# Designing a minibinder for a YbgC/FadM thioesterase

The target is a YbgC/FadM family acyl-CoA thioesterase from Campylobacterales.

Target sequence: MRLRVYYEDTDCGGIVYHANYFKYCERARSEVFFKAHLIPQDQEHAFVIQSLQAQFGAPAMLGDSLEVQTQLLALKKVSVSLQQEIFKITSQKPELLFSMQIKIGFIHLPTKTATRIPPHFVRLLHGLQ

Starting binder: SKREEVEAMIEQNEDEIAELYAAFDADLYVDGLSSVLEIRVDPDLGEDEVYERLQPILDVIGEANEILRQ

Predicted complex (target, then binder):
């Protein structure tokens, strides 16, 4: 998934708000479902964060072109673990700005209990390899 | 070193660090030329709420890591 950093993404110095890295990564995950004409939730179920480890390098700036790459690390019955990386795209070699390992669980929201990821979602998540 | 400068800038922000540890089961440290944040989240929080609660420490990390651009 490719994007550009706009004024709305940055502080007055043109430095990206680092919370936006997580939002960019979420968009990349959601696009897997949207491209298949699916929504990554239903009336009572959604994916939620269980844990993450994020690594922050040099910051992105206003006008930078970025690429979010997503890899499947593990796919379990009720959770999925992903590697997500954000690169600054340049005329030279891409620069890694942000890296994250994230575990997300599929949850029945009313009871807050783990629920089996539906088979049609499992097939899409396997496509991230 | 740039690593030591980043560490020092982050560590000066005691209030933001205390807020992080009060909100999450978390670790924050510097490894090489990267700041590393680890969190475990209670299942009651939506993704946007997690990011909103992280914003103060993330702003500190962003400002500290600006020196890595130089």
């Amino acid at each position: 998934m490719r994007l550009r950093v706009y004024y709305e993404d940055t502080d007055c110095g043109g430095i990206v708000y680092h919370a936006n890295y997580f939002k960019y990564c979420e968009r990349a995950r959601s696009e897997v479902f949207f491209k298949a004409h699916l929504i990554p939730q239903d009336q009572e179920h959604a994916f939620v964060i269980q844990s993450l480890q994020a690594q922050f390098g040099a910051p992105a700036m206003l006008g930078d072109s970025l690429e979010v790459q997503t890899q499947l690390l593990a796919l379990k019955k009720v959770s999925v673990s992903l590697q997500q990386e954000i690169f600054k795209i340049t005329s030279q070699k891409p620069e890694l700005l942000f890296s994250m390992q994230i575990k997300i669980g599929f949850i029945h929201l009313p009871t807050k209990t783990a629920t089996r990821i539906p088979p049609h979602f499992v097939r899409l998540l396997h496509g991230l390899q | 070193s740039k690593r030591e400068e980043v560490e020092a800038m982050i560590e000066q922000n005691e209030d933001e660090i205390a807020e992080l540890y009060a909100a999450f089961d978390a670790d924050l440290y510097v490894d090489g030329l990267s700041s590393v944040l680890e969190i475990r989240v209670d299942p009651d929080l939506g993704e946007d709420e997690v990011y909103e609660r992280l914003q103060p420490i993330l702003d500190v990390i962003g400002e500290a890591n600006e020196i890595l651009r130089q």

Every structure and binding outcome here is predicted by computation rather than measured.

## The paired strand and the helix beside it

What happens if the binder takes S35→N and I39→Y together in its second strand?

Result: Predicted binding is far weaker. In the starting design, our first reference, S35 and I39 form backbone hydrogen bonds with target F56 and L52 respectively, and I39 also rests against L52. The mutant cannot be placed reliably on the target. Tyrosine may be too bulky, but either substitution could be responsible.

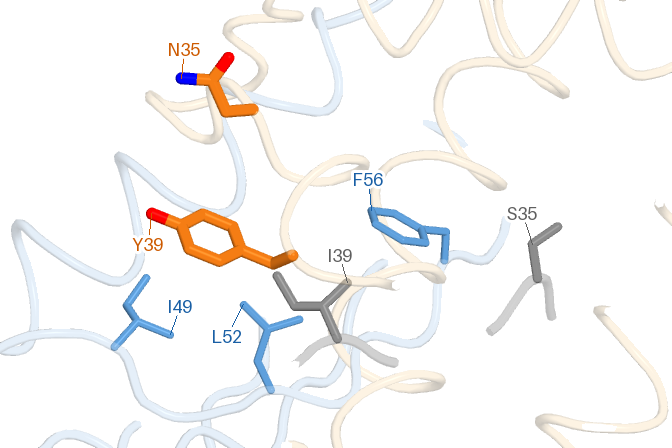
S35→N and I39→Y overlaid on the reference pose, with old side chains in gray, new ones in orange, and target I49, L52 and F56 in blue. Throughout, dashed lines are the polar contacts of just the one model drawn; the text goes by what most predictions agree on, which may be fewer bonds.

How does I39→V fare alone?

Result: Predicted affinity falls sharply. Valine keeps both the backbone bond and the side-chain contact with target L52. Elsewhere, binder V50 loses target I49, while binder I61 gains target H18. Removing one carbon may shift how the binder's third helix sits against the target.

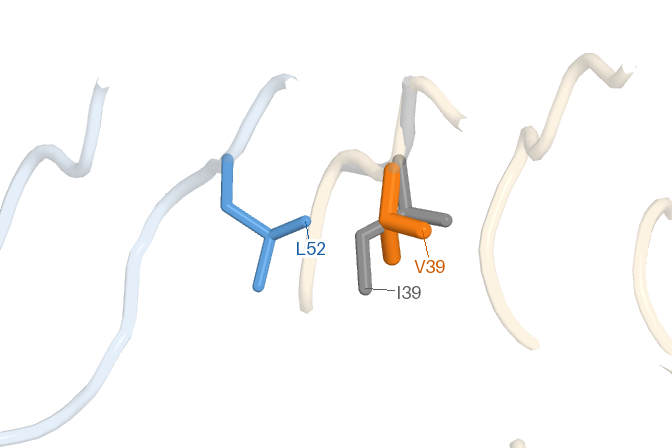
I39→V beside target L52.

What does G62→A do within that third helix?

Result: It is predicted to be beneficial, and the mutant becomes the reference. Glycine only grazes target H18, whereas alanine's methyl group settles against it. Binder L54 also picks up target F22. Closer packing and alanine's preference for helices may both contribute.

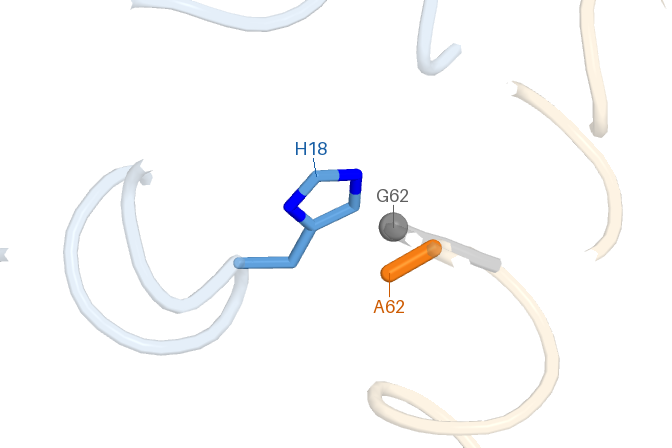
G62→A beside target H18.

With A62 in place, what comes of I39→V?

Result: A large predicted loss follows again. The contacts with target L52 persist, but binder L54 leaves target F22, and binder N65 loses its hydrogen bond to the backbone of target G57. In both backgrounds, shortening this strand residue disturbs helix contacts, which suggests that isoleucine supports packing beyond its immediate partner.

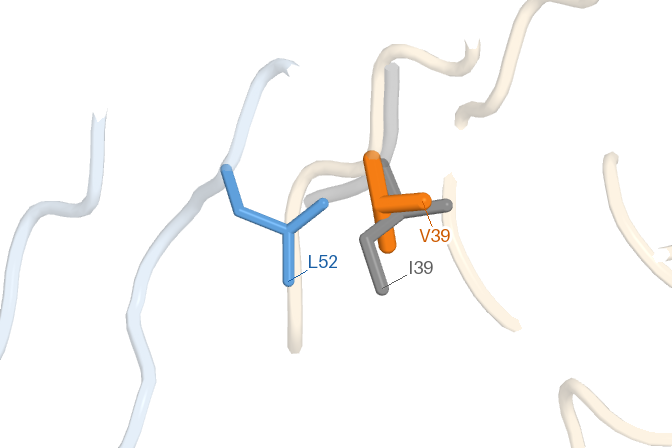
I39→V in the A62 background, with target L52.

What about V41→W, farther along the strand?

Result: This is predicted to be severely damaging. V41 nestles against target I49 and Q50 and shares a backbone hydrogen bond with Q50. Tryptophan yields no dependable bound arrangement, plausibly because its large ring cannot fit while the backbones stay paired.

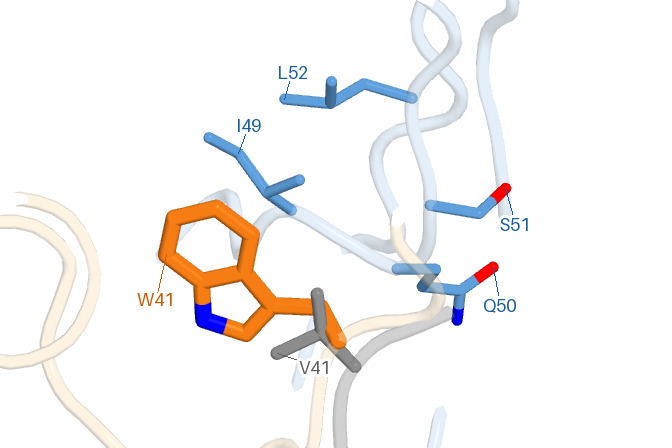
V41→W with target I49, Q50, S51 and L52.

How does R40→P in the strand combine with A62→Q in the helix?

Result: Predicted affinity falls steeply. R40 only brushes target Q50 and S51, and A62 sits against target H18; the mutant's docking is uncertain. Proline can distort a strand, and glutamine may overfill the space a methyl occupies, but their effects cannot be separated here.

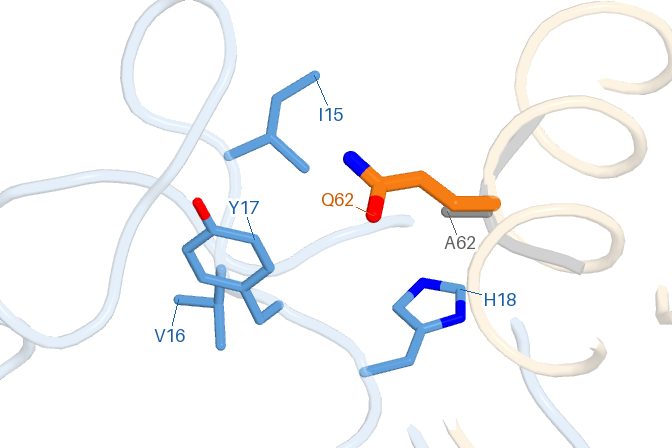
A62→Q with target I15, V16, Y17 and H18.

## The loop and the helix face

What follows from D44→N, in the binder loop between strand and helix?

Result: The substitution is predicted to be neutral, and the reference keeps D44. Both side chains lie against target K112. They are similar in size, so the negative charge appears dispensable in this background.

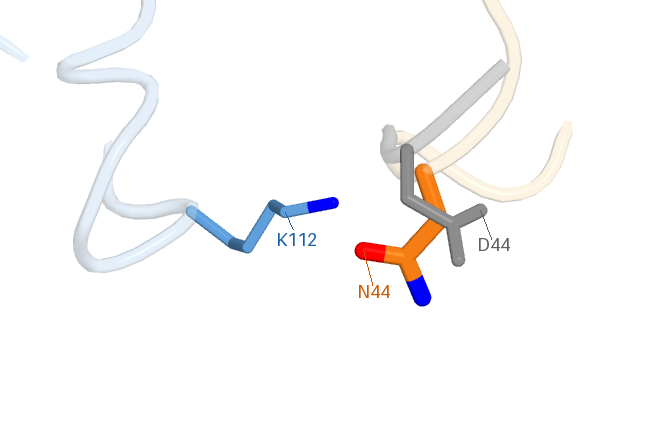
D44→N beside target K112.

And N65→L, toward the end of the helix?

Result: Predicted binding is much weaker. N65 touches target F56 and hydrogen-bonds to the backbone of F56 and G57. Leucine still touches F56, but its side chain cannot make those bonds. Binder A62 also loses target H18, and binder R69 loses target G57, so the amide may help position the helix in this reference.

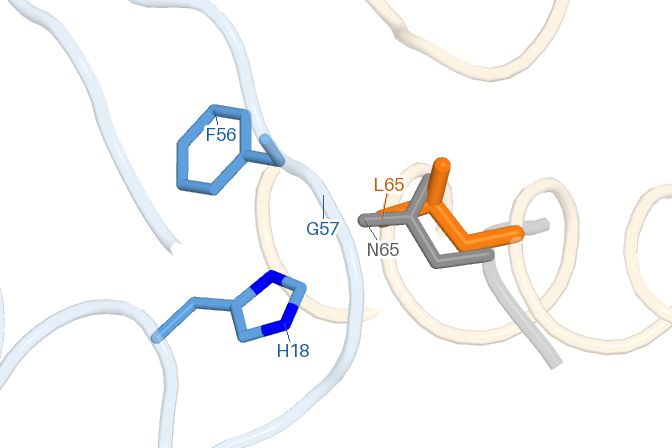
N65→L with target H18, F56 and G57.

What if D31→Y in the first strand accompanies E47→F in the helix?

Result: The pair is predicted to be strongly deleterious. D31 skims target Q55, while tyrosine finds no lasting partner. Phenylalanine retains E47's contacts with target E26 and I49 and adds the target's F47 and V48, but forfeits the salt bridge to target R29. Binder Y51 trades target I49 for a hydrogen bond to target E26, and binder R69 loses target G57. The lost charge pair may outweigh the new packing, though neither substitution is tested alone.

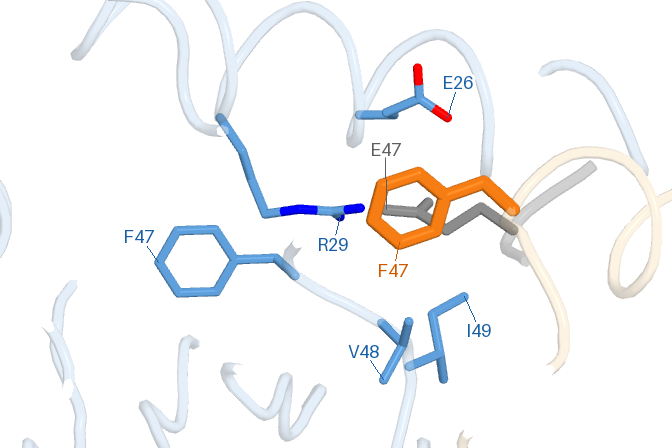
Binder E47→F with target E26, R29, F47, V48 and I49.

## Along the target strand, from I49 to F56

How do E38→K in the binder strand and I61→F in the helix fare?

Result: They bring a large predicted loss. In the reference, E38 touches and hydrogen-bonds to target Q53, and I61 leans on target F56. No trustworthy complex emerges for the mutant. Lysine cannot accept a hydrogen bond as glutamate does, and phenylalanine may crowd F56; either could matter.

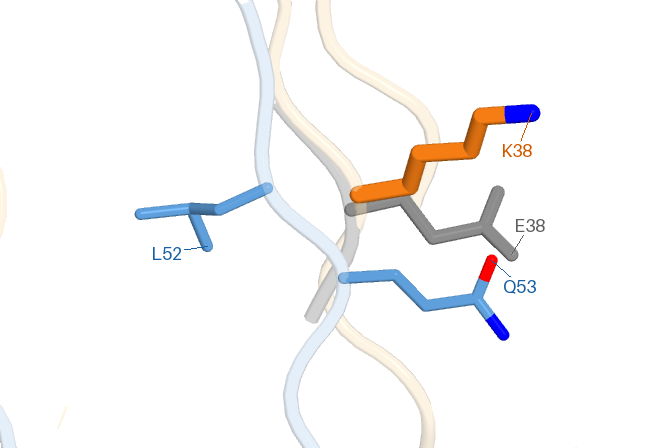
E38→K with target L52 and Q53.

What about the neighbouring strand substitutions R40→E and V41→R?

Result: Predicted affinity falls a long way, and the binding position becomes unclear. R40 has only a glancing contact with target Q50 and S51, whereas V41 supplies packing and a backbone bond. A long, charged arginine beside nonpolar target I49 is a plausible problem, although the charge reversal at 40 may contribute.

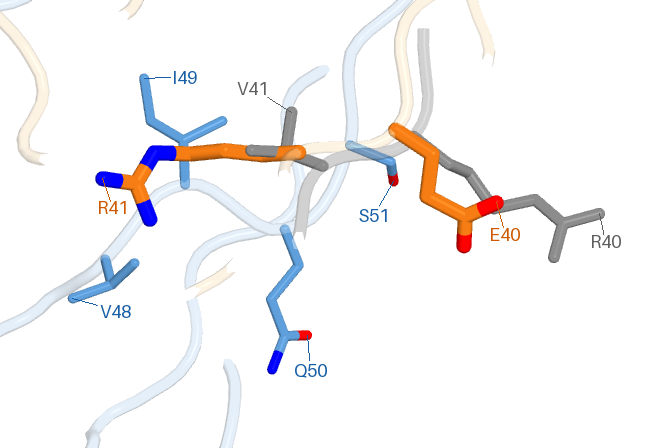
R40→E and V41→R with target V48, I49, Q50 and S51.

What do L37→F and V41→T do on the same strand?

Result: Together they are predicted to be highly damaging. L37 pairs its backbone with target A54, as V41 does with target Q50, but the mutant has no convincing fit. Threonine keeps valine's shape while putting a hydroxyl near target I49, and phenylalanine adds bulk. Either might unsettle the pairing.

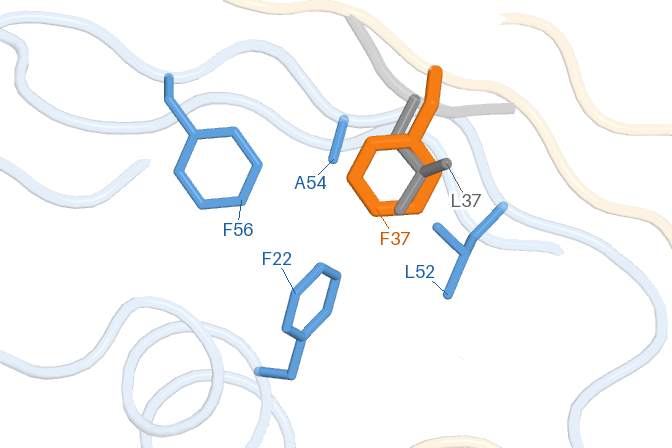
L37→F with target F22, L52, A54 and F56.

How does the binder helix respond to Q55→I with N65→F?

Result: Predicted binding is far weaker. Binder Q55 scarcely reaches target A19, while N65 bonds to the backbone of target F56 and G57. Phenylalanine cannot replace those bonds, but the mutant's placement is too uncertain for contacts to identify a cause.

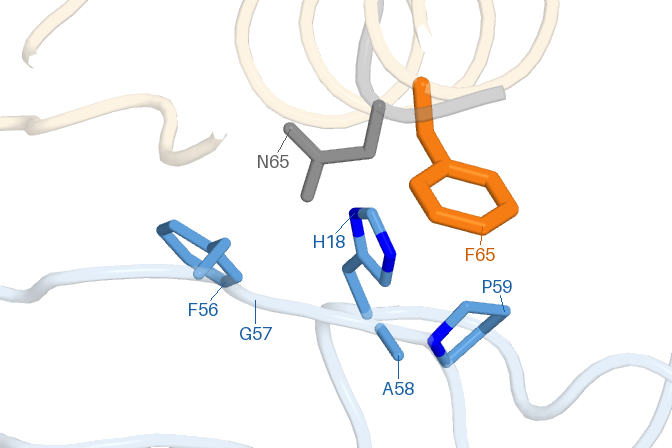
N65→F with target H18, F56, G57, A58 and P59.

What happens when S35→V in the strand comes with A62→G in the helix?

Result: Predicted affinity rises, and both substitutions enter the reference. V35 keeps the backbone bond to target F56, while G62 returns to grazing target H18. This mutant differs from the start only at 35 yet surpasses the A62 design, so valine earns the credit over the start. Its contacts do not explain why; valine's preference for strands may steady the pairing.

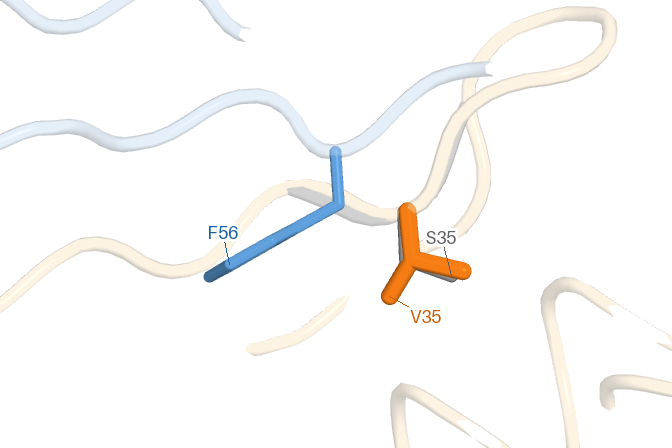
S35→V beside target F56.

## The helix end and the connecting loop

What is the effect of I61→Q with E66→I in the helix?

Result: The predicted loss is large, with no well-defined complex. Replacing E66 removes a negative charge near target D11, which might seem helpful, but replacing I61 puts a polar group where isoleucine meets target F56. Losing that nonpolar contact may dominate, though the pair leaves this open.

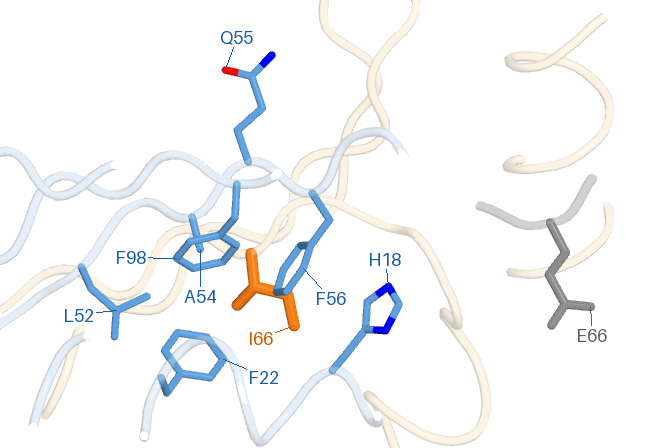
E66→I overlaid on the reference pose, with target H18, F22, L52, A54, Q55, F56 and F98.

What does D44→V do in the loop?

Result: It is predicted to be advantageous and is carried forward. In this reference, D44 forms a salt bridge with target K112. Valine gives that up, stays against K112 and also reaches target V48 and I107. Together with the neutral asparagine mutant, this suggests that the site values nonpolar packing more than charge.

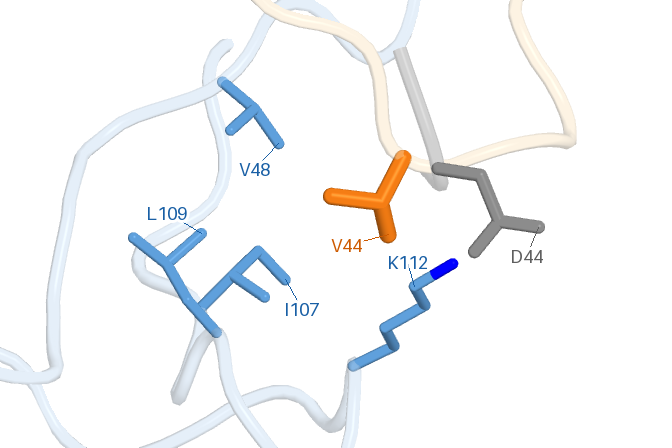
D44→V with target V48, I107, L109 and K112.

And if P43→A in the loop joins N65→L in the helix?

Result: Predicted binding is stronger, making this mutant the reference. Neither residue at 43 holds a steady target contact. At 65, a hydrogen bond to the backbone of target G57 gives way to packing against target H18 and F56. Recall that N65→L alone brings a large predicted loss with S35, D44 and A62 present. Glycine at 62 may now leave leucine room beside H18, or A43 may let the helix adjust; no mutant separates these possibilities.

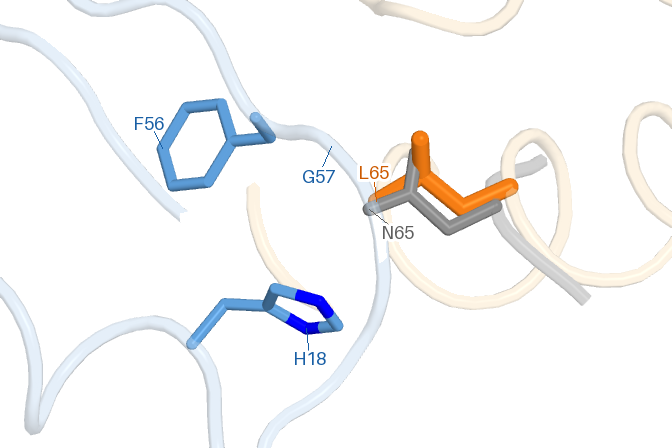
N65→L with target H18, F56 and G57.

## The whole interface

The best design carries S35→V, P43→A, D44→V and N65→L, and its predicted binding is far stronger than that of the start.

Final binder: SKREEVEAMIEQNEDEIAELYAAFDADLYVDGLSVVLEIRVDAVLGEDEVYERLQPILDVIGEALEILRQ

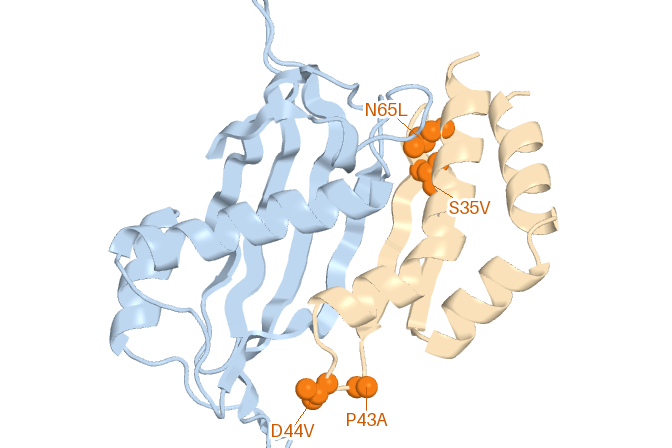
The final complex, with the target in pale blue, the binder in pale orange, and side chains that differ from the start as orange spheres.

The predictions favor a binder strand whose backbone at 35, 37, 39 and 41 pairs with target F56, A54, L52 and Q50 respectively. Branched, nonpolar side chains suit it: valine at 35 and 41, and isoleucine at 39. Binder Y29 and E38 add hydrogen bonds to target Q53, and binder S34 adds one to target Q55.

Alongside, the favored helix covers target I49, F22, A19 and F56 with the largely nonpolar V50, Y51, L54, L58 and I61, while binder E47 keeps its salt bridge to target R29. In the loop, valine at 44 suits target I107 and K112. Positions 62 and 65 are best judged together: alanine at 62 is favored with N65, while leucine at 65 appears in a predicted gain only alongside G62, V35, A43 and V44.

The predictions argue against shortening I39 or putting tryptophan at 41. More tentatively, since the evidence comes from paired substitutions, they discourage proline or added aromatic bulk in the paired strand, polar residues at 41 and 61, and giving up the glutamates at 38 and 47.